Interviewer: The target is an antitoxin from Actinomycetes: MSRVRIDRQAAKKLGRGMGDRLSAIIDAIAASHGDKSVDEIEAELDRQMAVAGVTGGSWRGTAEAIAAGETVDLRAP

The starting nanobody, numbered sequentially, is: EVQLLESGGGLVQPGGSLRLSCAASGRTDEISIMAWFRQAPGKERELVSEIDTDGNTKYADSVKGRFTISRDNSKNTLYLQMNSLKPEDTAVYYCNAAIKYGDLYIHYWGQGTLVTVSS

In silico complex, binder last:
Amino acid sequence: MSRVRIDRQAAKKLGRGMGDRLSAIIDAIAASHGDKSVDEIEAELDRQMAVAGVTGGSWRGTAEAIAAGETVDLRAP
Amino acid sequence: EVQLLESGGGLVQPGGSLRLSCAASGRTDEISIMAWFRQAPGKERELVSEIDTDGNTKYADSVKGRFTISRDNSKNTLYLQMNSLKPEDTAVYYCNAAIKYGDLYIHYWGQGTLVTVSS
């Protein structure tokens, strides 16, 4: 069960394949690191997203949502 | 989403030349950087060359003066002209395109094309 919500504009821009890939990464990290500190979650997000071909920006907000047990929103910029 | 398809790899003797092509399709109007990477067996993937939308280029030191990157914006096609090839250039060559997504860069990769330089 995914904890990720992707808005319609983000899904269009990312494409279904990349959107699904990002959601899978976030769900995996939520499962493996959900009880870790925000800093630890962010570091793992940075690492796995870079492997998936996503660089730059900040994953801090996503890390905070994971640590809080909240839904992660992926919005269009 | 961007799809990338490389072609032009093959077997060539040292000192020879090859020209690689990478055709981009999909959301190509948002590509900010295109690049060639290569990966030799047992080694990490390394940047060979990149070109931005303004035509600014970068090259790995090992290929400067021998390789030339270029881009045909009207065809959304990236090229790599490889001259004076050496056995150490043997690798799978990958095309890469980066789309800016807010503050993020999203990279798309081709399947790769094999270049073998052997006497």

Designer: All structures and effects here come from a prediction model and may not reflect real binding.

Interviewer: What does Tyr101Arg do in the binder's CDR3? The tyrosine rests against the target's Lys13, Leu14 and Pro77 and hydrogen-bonds to its Arg75 backbone.

Designer: The modelled interaction gets weaker, so the starting design stays. No reliable bound arrangement emerges. A positive charge probably suits this spot poorly, with the target's leucine, lysine and arginine nearby.

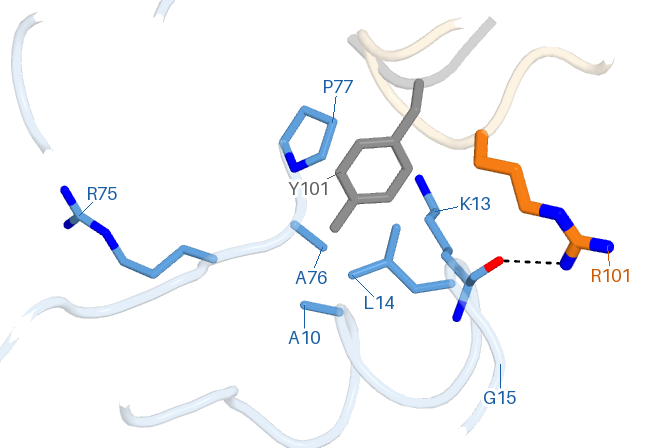
Tyr101Arg near the target's Lys13, Leu14 and Pro77, with the old side chain gray, the new one orange and target residues blue. Throughout, dashed lines are the polar contacts of just the one model drawn; only those that persist from model to model count as bonds in the text.

Interviewer: And His107Leu + Tyr108Leu? The histidine hydrogen-bonds to the target's Gly53, backbone to backbone, and to Thr55. The tyrosine only grazes target Leu14 and Met18.

Designer: That variant is far less likely to bind, by the model, which cannot place it with confidence. Leucine's side chain cannot hydrogen-bond to Thr55, a possible cause, though either swap could be responsible.

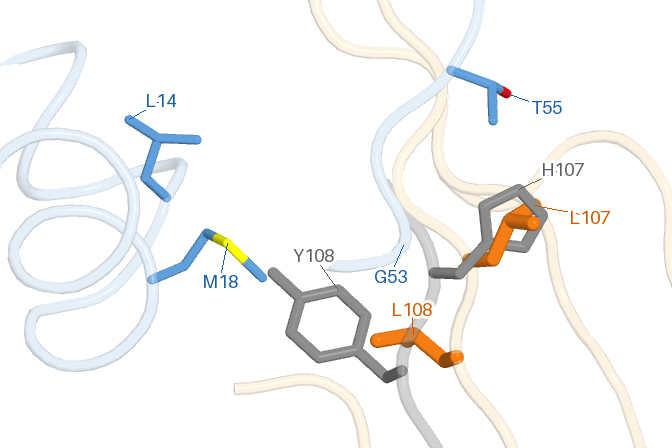
His107Leu + Tyr108Leu with the target's Leu14, Met18, Gly53 and Thr55.

Interviewer: What about Gly102Asp + Tyr105Ile? The glycine brushes the target's Pro77, and the tyrosine shares a backbone hydrogen bond with its Thr55.

Designer: The pair is expected to hurt. The binding geometry is uncertain, so contacts offer no explanation. Replacing glycine might restrict how the loop turns.

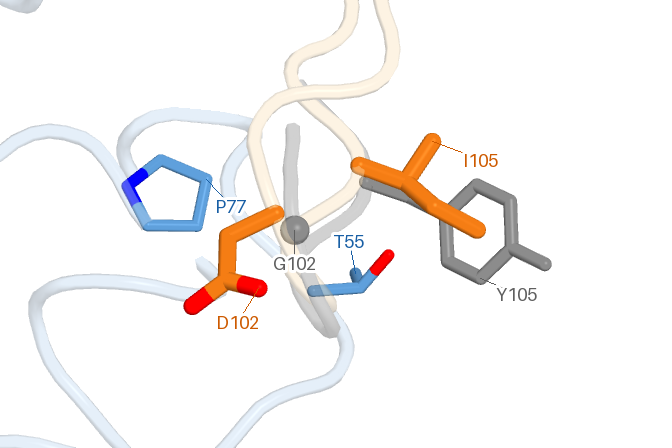
Gly102Asp + Tyr105Ile with the target's Thr55 and Pro77.

Interviewer: In CDR1, Arg27 lies against the target's Lys13 and hydrogen-bonds to the backbone there and at Lys12. What does Arg27Glu do?

Designer: It is predicted to be harmless, with no real gain, and is not kept. Glutamate only skims target residues 12 to 15. New contacts, from binder Glu1 to target Met18 and binder His107 to target Thr55, may compensate.

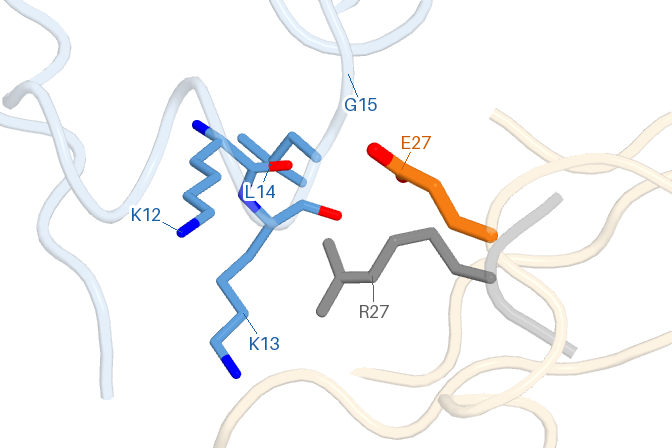
Arg27Glu beside the target's Lys12, Lys13, Leu14 and Gly15.

Interviewer: Back in CDR3, Leu104 sits against the target's Val54, Gly57 and Trp59. How does Leu104Phe fare?

Designer: The modelled interaction gets stronger, making this the best design so far. Phenylalanine keeps those partners and adds the target's Gly56 and Ser58, while binder Ile106 gains contact with target Leu14 and Val54. Glycines leave the backbone exposed, and a broad, flat ring probably covers that surface better than leucine.

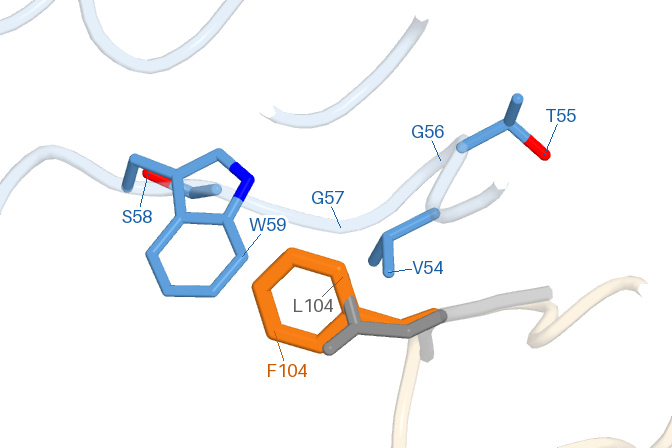
Leu104Phe along the target's loop from Val54 to Trp59.

Interviewer: On that background, what about Ile106Leu + His107Asn? The isoleucine touches the target's Leu14, Met18 and Val54, and the histidine bonds to its Gly53 and Thr55.

Designer: Together they are predicted to be helpful, and both carry forward. Leucine keeps the same hydrophobic partners. Asparagine retains histidine's bonds and adds another to the Gly53 backbone, although binder Tyr101 and Tyr108 each lose a hydrogen bond. The small amide may fit this loop edge better, but neither swap is tested alone.

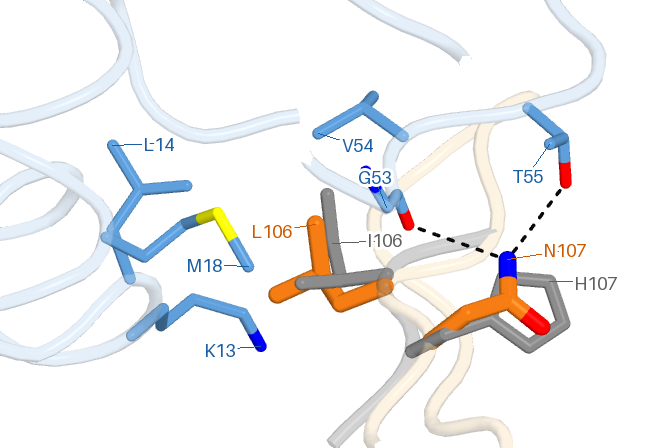
Ile106Leu + His107Asn with the target's Leu14, Met18, Gly53, Val54 and Thr55.

Interviewer: How about Glu30Ser + Ser32Asp + Lys100Ala + Tyr101Phe? The first three have no lasting target contact, and the tyrosine meets the target's Lys13, Leu14 and Pro77.

Designer: By the model, this variant is more likely to bind, and it becomes the best design so far. The target's Lys13 gains a hydrogen bond from the Ser30 backbone, a salt bridge with Asp32 and packing from binder Ile99, while Ala100 just brushes it. Phe101, lacking the hydroxyl, settles against target Leu14, Leu22 and Val54. Better charge pairing and hydrophobic burial may both contribute.

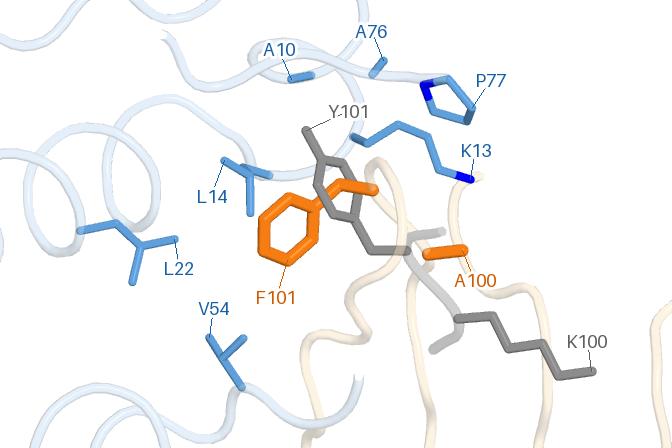
Lys100Ala and Tyr101Phe with the target's Lys13, Leu14, Leu22, Val54 and Pro77.

Interviewer: Take Arg27Pro + Ser30Leu + Tyr105Asp + Asn107Ile. The old residues hydrogen-bond to the target: Arg27 to Lys12 and Lys13, Ser30 to Lys13, Tyr105 to Thr55, and Asn107 to Gly53 and Thr55.

Designer: The modelled interaction gets much weaker. Pro27 loses touch, Leu30 merely leans on Lys13, and the binder's Asp32 salt bridge disappears. Asp105 and Ile107 keep their backbone pairing, but Ile107 loses the other hydrogen bonds. The cost probably comes from several polar losses together.

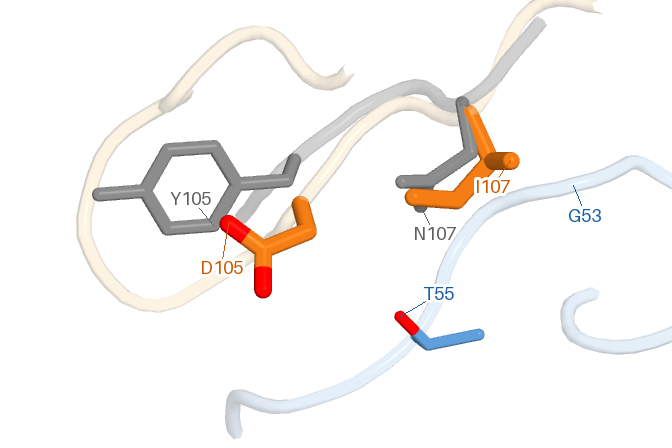
Tyr105Asp and Asn107Ile beside the target's Gly53 and Thr55.

Interviewer: And Arg27Tyr + Ser30Asp + Asp32Leu + Phe101Tyr? The first three hold the target's Lys13, while the phenylalanine contacts its Leu14, Leu22 and Val54.

Designer: Expect these to hurt badly, according to the model. Tyr27 bonds to target Gln9, and Asp30 takes over the salt bridge as Leu32 loses contact. Tyr101 leaves Leu22 and Val54 for target Lys13 and Pro77, still touching Leu14. A relocated salt bridge apparently cannot offset the other changes.

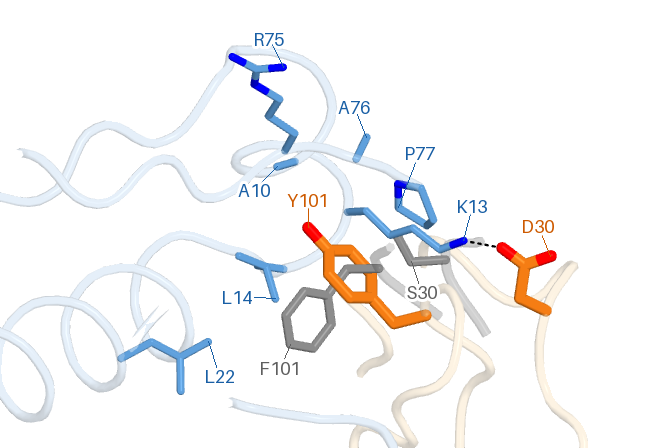
Ser30Asp and Phe101Tyr with the target's Lys13, Leu14, Leu22 and Pro77.

Interviewer: What of Phe101Tyr + Phe104Ala? One ring touches the target's Leu14, Leu22 and Val54, and the other spans its loop from Val54 to Trp59.

Designer: This is predicted to be harmful. Tyr101 again shifts toward target Pro77, suggesting that its hydroxyl is unwelcome in the hydrophobic patch. Ala104 hardly reaches the loop, and several CDR1 bonds vanish too.

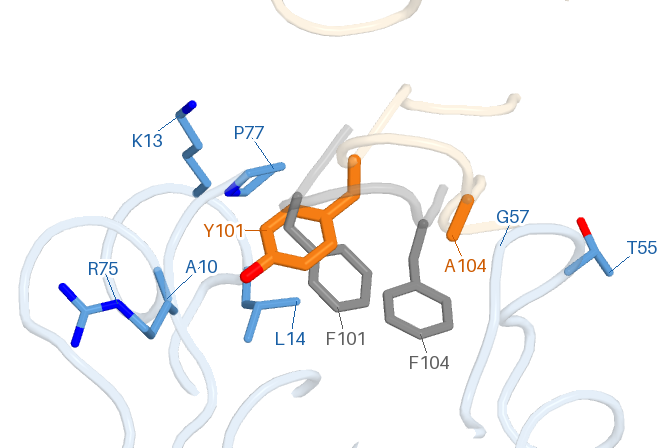
Phe101Tyr + Phe104Ala with the target's Lys13, Leu14, Thr55, Gly57 and Pro77.

Interviewer: Binder Ile99 leans on the target's Lys13, and Asn107 bonds to its Gly53 and Thr55. What happens with Ile99Gln + Asn107Asp?

Designer: Binding becomes far less likely, by the model. Gln99 bonds to the Lys13 backbone, but binder Arg27, Ser30 and Asp32 lose their bonds to that lysine. Asp107 keeps only the backbone-to-backbone hydrogen bond. Although similar in shape to asparagine, it lacks a side-chain donor, which may matter here.

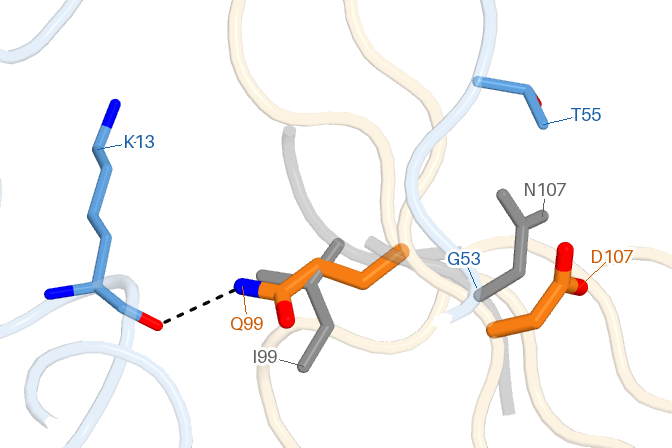
Ile99Gln + Asn107Asp with the target's Lys13, Gly53 and Thr55.

Interviewer: And Gly102Ala + Phe104Gly? The glycine skims the target's Arg75 to Pro77, and the phenylalanine covers its glycine-rich loop.

Designer: The pair is predicted to be very harmful. Ala102 gains a backbone hydrogen bond with Arg75, but Gly104 no longer reaches target Val54 or Trp59. Losing the ring likely outweighs that gain, and glycine may also loosen CDR3.

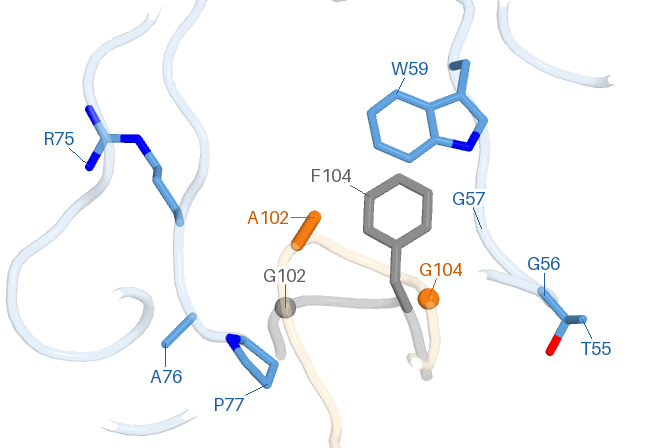
Gly102Ala + Phe104Gly with the target's Thr55 to Gly57, Trp59 and Arg75 to Pro77.

Interviewer: What about Ile99Asp + Asp103Val? The isoleucine contacts the target's Lys13, and the aspartate's backbone pairs with its Gly57.

Designer: The modelled interaction weakens sharply. Val103 keeps the pairing and rests on Gly57. Asp99 forms a salt bridge with Lys13, but binder Asp32 loses its own, and binder Phe101 leaves target Leu22. The new acid seems to displace an existing partner instead of adding one.

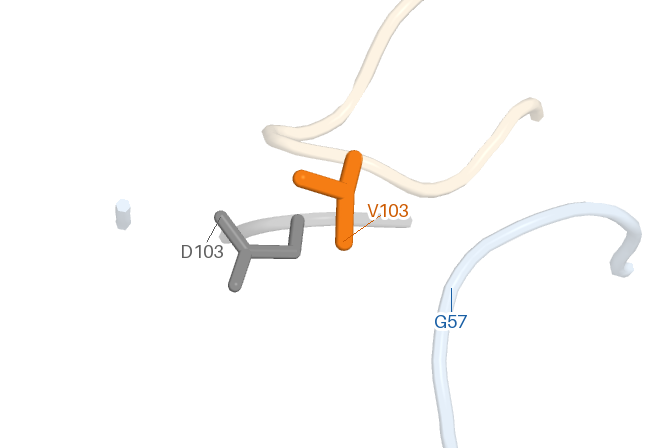
Asp103Val beside the target's Gly57.

Interviewer: Consider Arg27Ser + Ser30Asn + Leu106Gly + Tyr108Phe. The first two bond around the target's Lys13, the leucine rests on its Met18, and the tyrosine grazes that methionine.

Designer: These are expected to hurt greatly, and the model finds no dependable placement. Removing Leu106's hydrophobic side chain is a plausible cause, but the swaps cannot be separated.

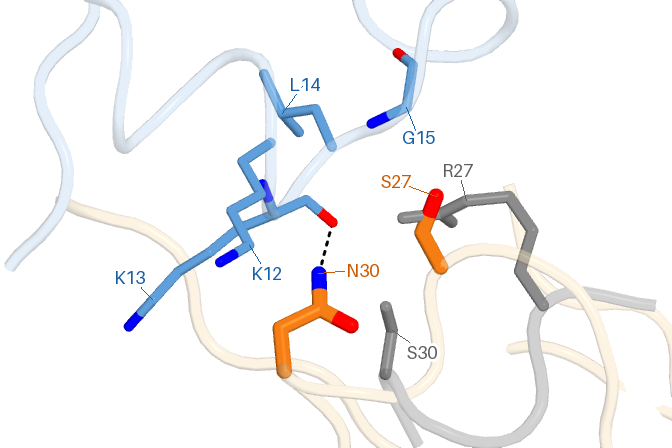
Arg27Ser and Ser30Asn near the target's Lys12 to Gly15.

Interviewer: How does Phe104Leu + Tyr105Lys do? The phenylalanine covers the target's glycine-rich loop, and the tyrosine's backbone pairs with its Thr55.

Designer: It is less likely to bind, by the model. Lys105 preserves the pairing, but Leu104 gives up target Gly56 and Ser58, and binder Phe101 slips off target Leu22 and Val54. That fits the earlier gain from phenylalanine alone.

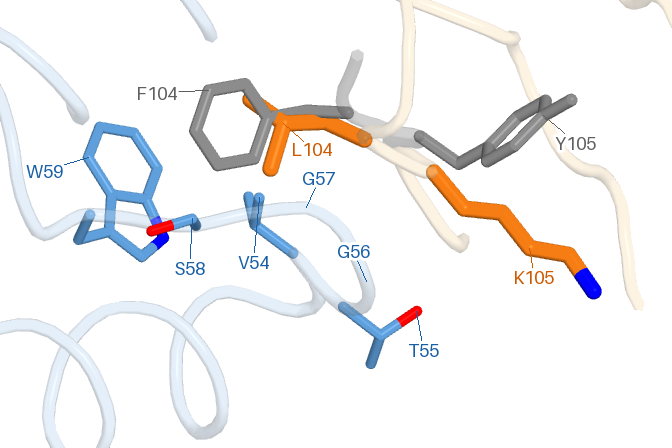
Phe104Leu + Tyr105Lys along the target's Val54 to Trp59.

Interviewer: And Gly102Ala + Asn107Pro? The glycine lies lightly against the target's Arg75 to Pro77, while the asparagine bonds to its Gly53 and Thr55.

Designer: The prediction is that they are harmful. Ala102 touches Pro77, and Pro107 sits against target Gly53 and Val54 without hydrogen bonds. Proline has no backbone NH to donate, which probably breaks the pairing. The binder's Asp32 salt bridge also goes.

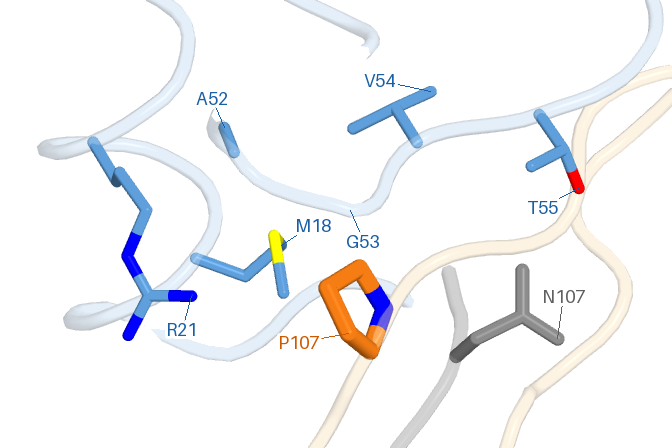
Asn107Pro among the target's Met18, Gly53, Val54 and Thr55.

Interviewer: What about Ser30Glu + Phe104Leu? The serine's backbone bonds to the target's Lys13, and the ring lies along its Val54 to Trp59 loop.

Designer: The modelled interaction gets weaker. Glu30 scarcely meets Lys13, binder Asp32 and Ile99 lose their hold on it, and Leu104 again covers less of the loop. Binder Glu1 gains a salt bridge with target Arg21, apparently too little to compensate.

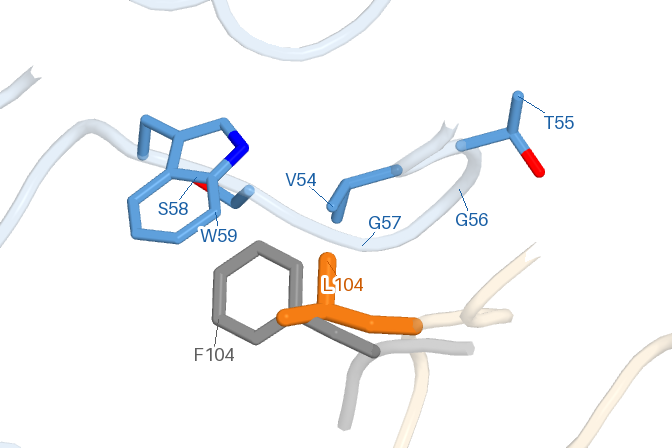
Phe104Leu against the target's Val54 to Trp59.

Interviewer: And Asp32Leu + Asn107Leu? The aspartate forms the salt bridge with the target's Lys13, and the asparagine bonds to its Gly53 and Thr55.

Designer: By the model, this variant is much less likely to bind. Leu32 makes no stable contact, and binder Arg27, Ser30 and Ile99 also lose contacts with Lys13. Leu107 keeps its backbone pairing but loses the other hydrogen bonds. Both positions seem to need polar groups.

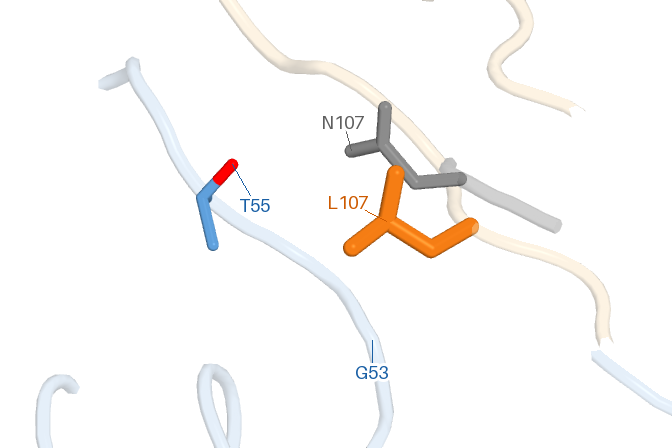
Asn107Leu beside the target's Gly53 and Thr55.

Interviewer: What does Phe101Glu + Gly102Thr do? The ring nestles against the target's Leu14, Leu22 and Val54, and the glycine brushes its Arg75 to Pro77.

Designer: It is expected to hurt severely, and no trustworthy complex emerges. Burying a charge in that hydrophobic patch would be costly, as may be true of arginine earlier, though threonine could also strain the turn.

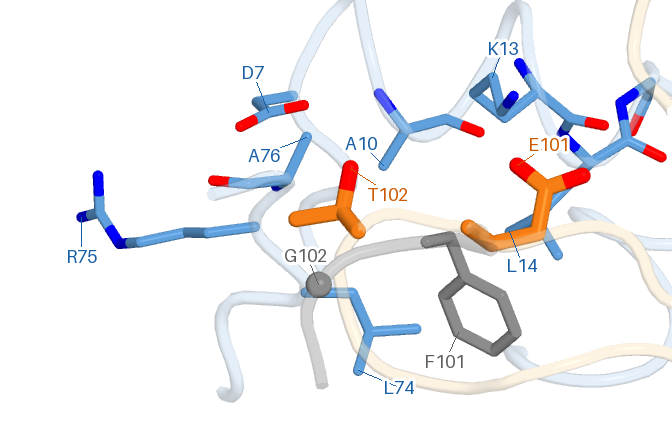
Phe101Glu + Gly102Thr laid onto the earlier design's pose, near the target's Lys13, Leu14, Arg75 and Ala76.

Interviewer: Which design comes out best overall?

Designer: The one carrying Glu30Ser + Ser32Asp + Lys100Ala + Tyr101Phe + Leu104Phe + Ile106Leu + His107Asn. Its modelled interaction is far stronger than the starting design's, and its interface is confidently predicted: EVQLLESGGGLVQPGGSLRLSCAASGRTDSIDIMAWFRQAPGKERELVSEIDTDGNTKYADSVKGRFTISRDNSKNTLYLQMNSLKPEDTAVYYCNAAIAFGDFYLNYWGQGTLVTVSS

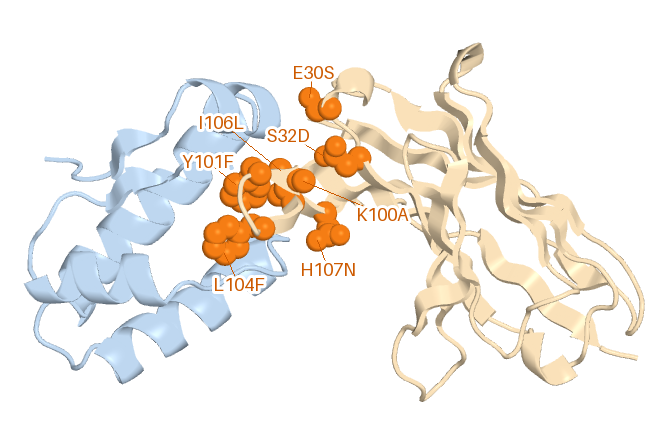
The final complex, with the target pale blue, the binder pale orange and side chains that differ from the start as orange spheres.

Interviewer: So what does this target want from a binder?

Designer: The predictions favor a CDR3 whose backbone at 103, 105 and 107 pairs with the target's Gly57, Thr55 and Gly53, with asparagine at 107 adding hydrogen bonds. They favor hydrophobic side chains in between: Phe104 across the glycine-rich loop, Leu106 on target Met18, and Phe101 against target Leu14, Leu22 and Val54. The target's Lys13 is best held by binder Asp32, supported by Ser30, Ile99 and Arg27, though that arginine looks replaceable in the starting design.

They disfavor charge at binder position 101, small residues at 104 or 106, and hydrophobic residues, proline or aspartate at 107. Replacing Gly102 or putting polar residues at 99 also looks risky. Phenylalanine at 104 is the best-isolated gain, while most other preferences are inferred from combined swaps.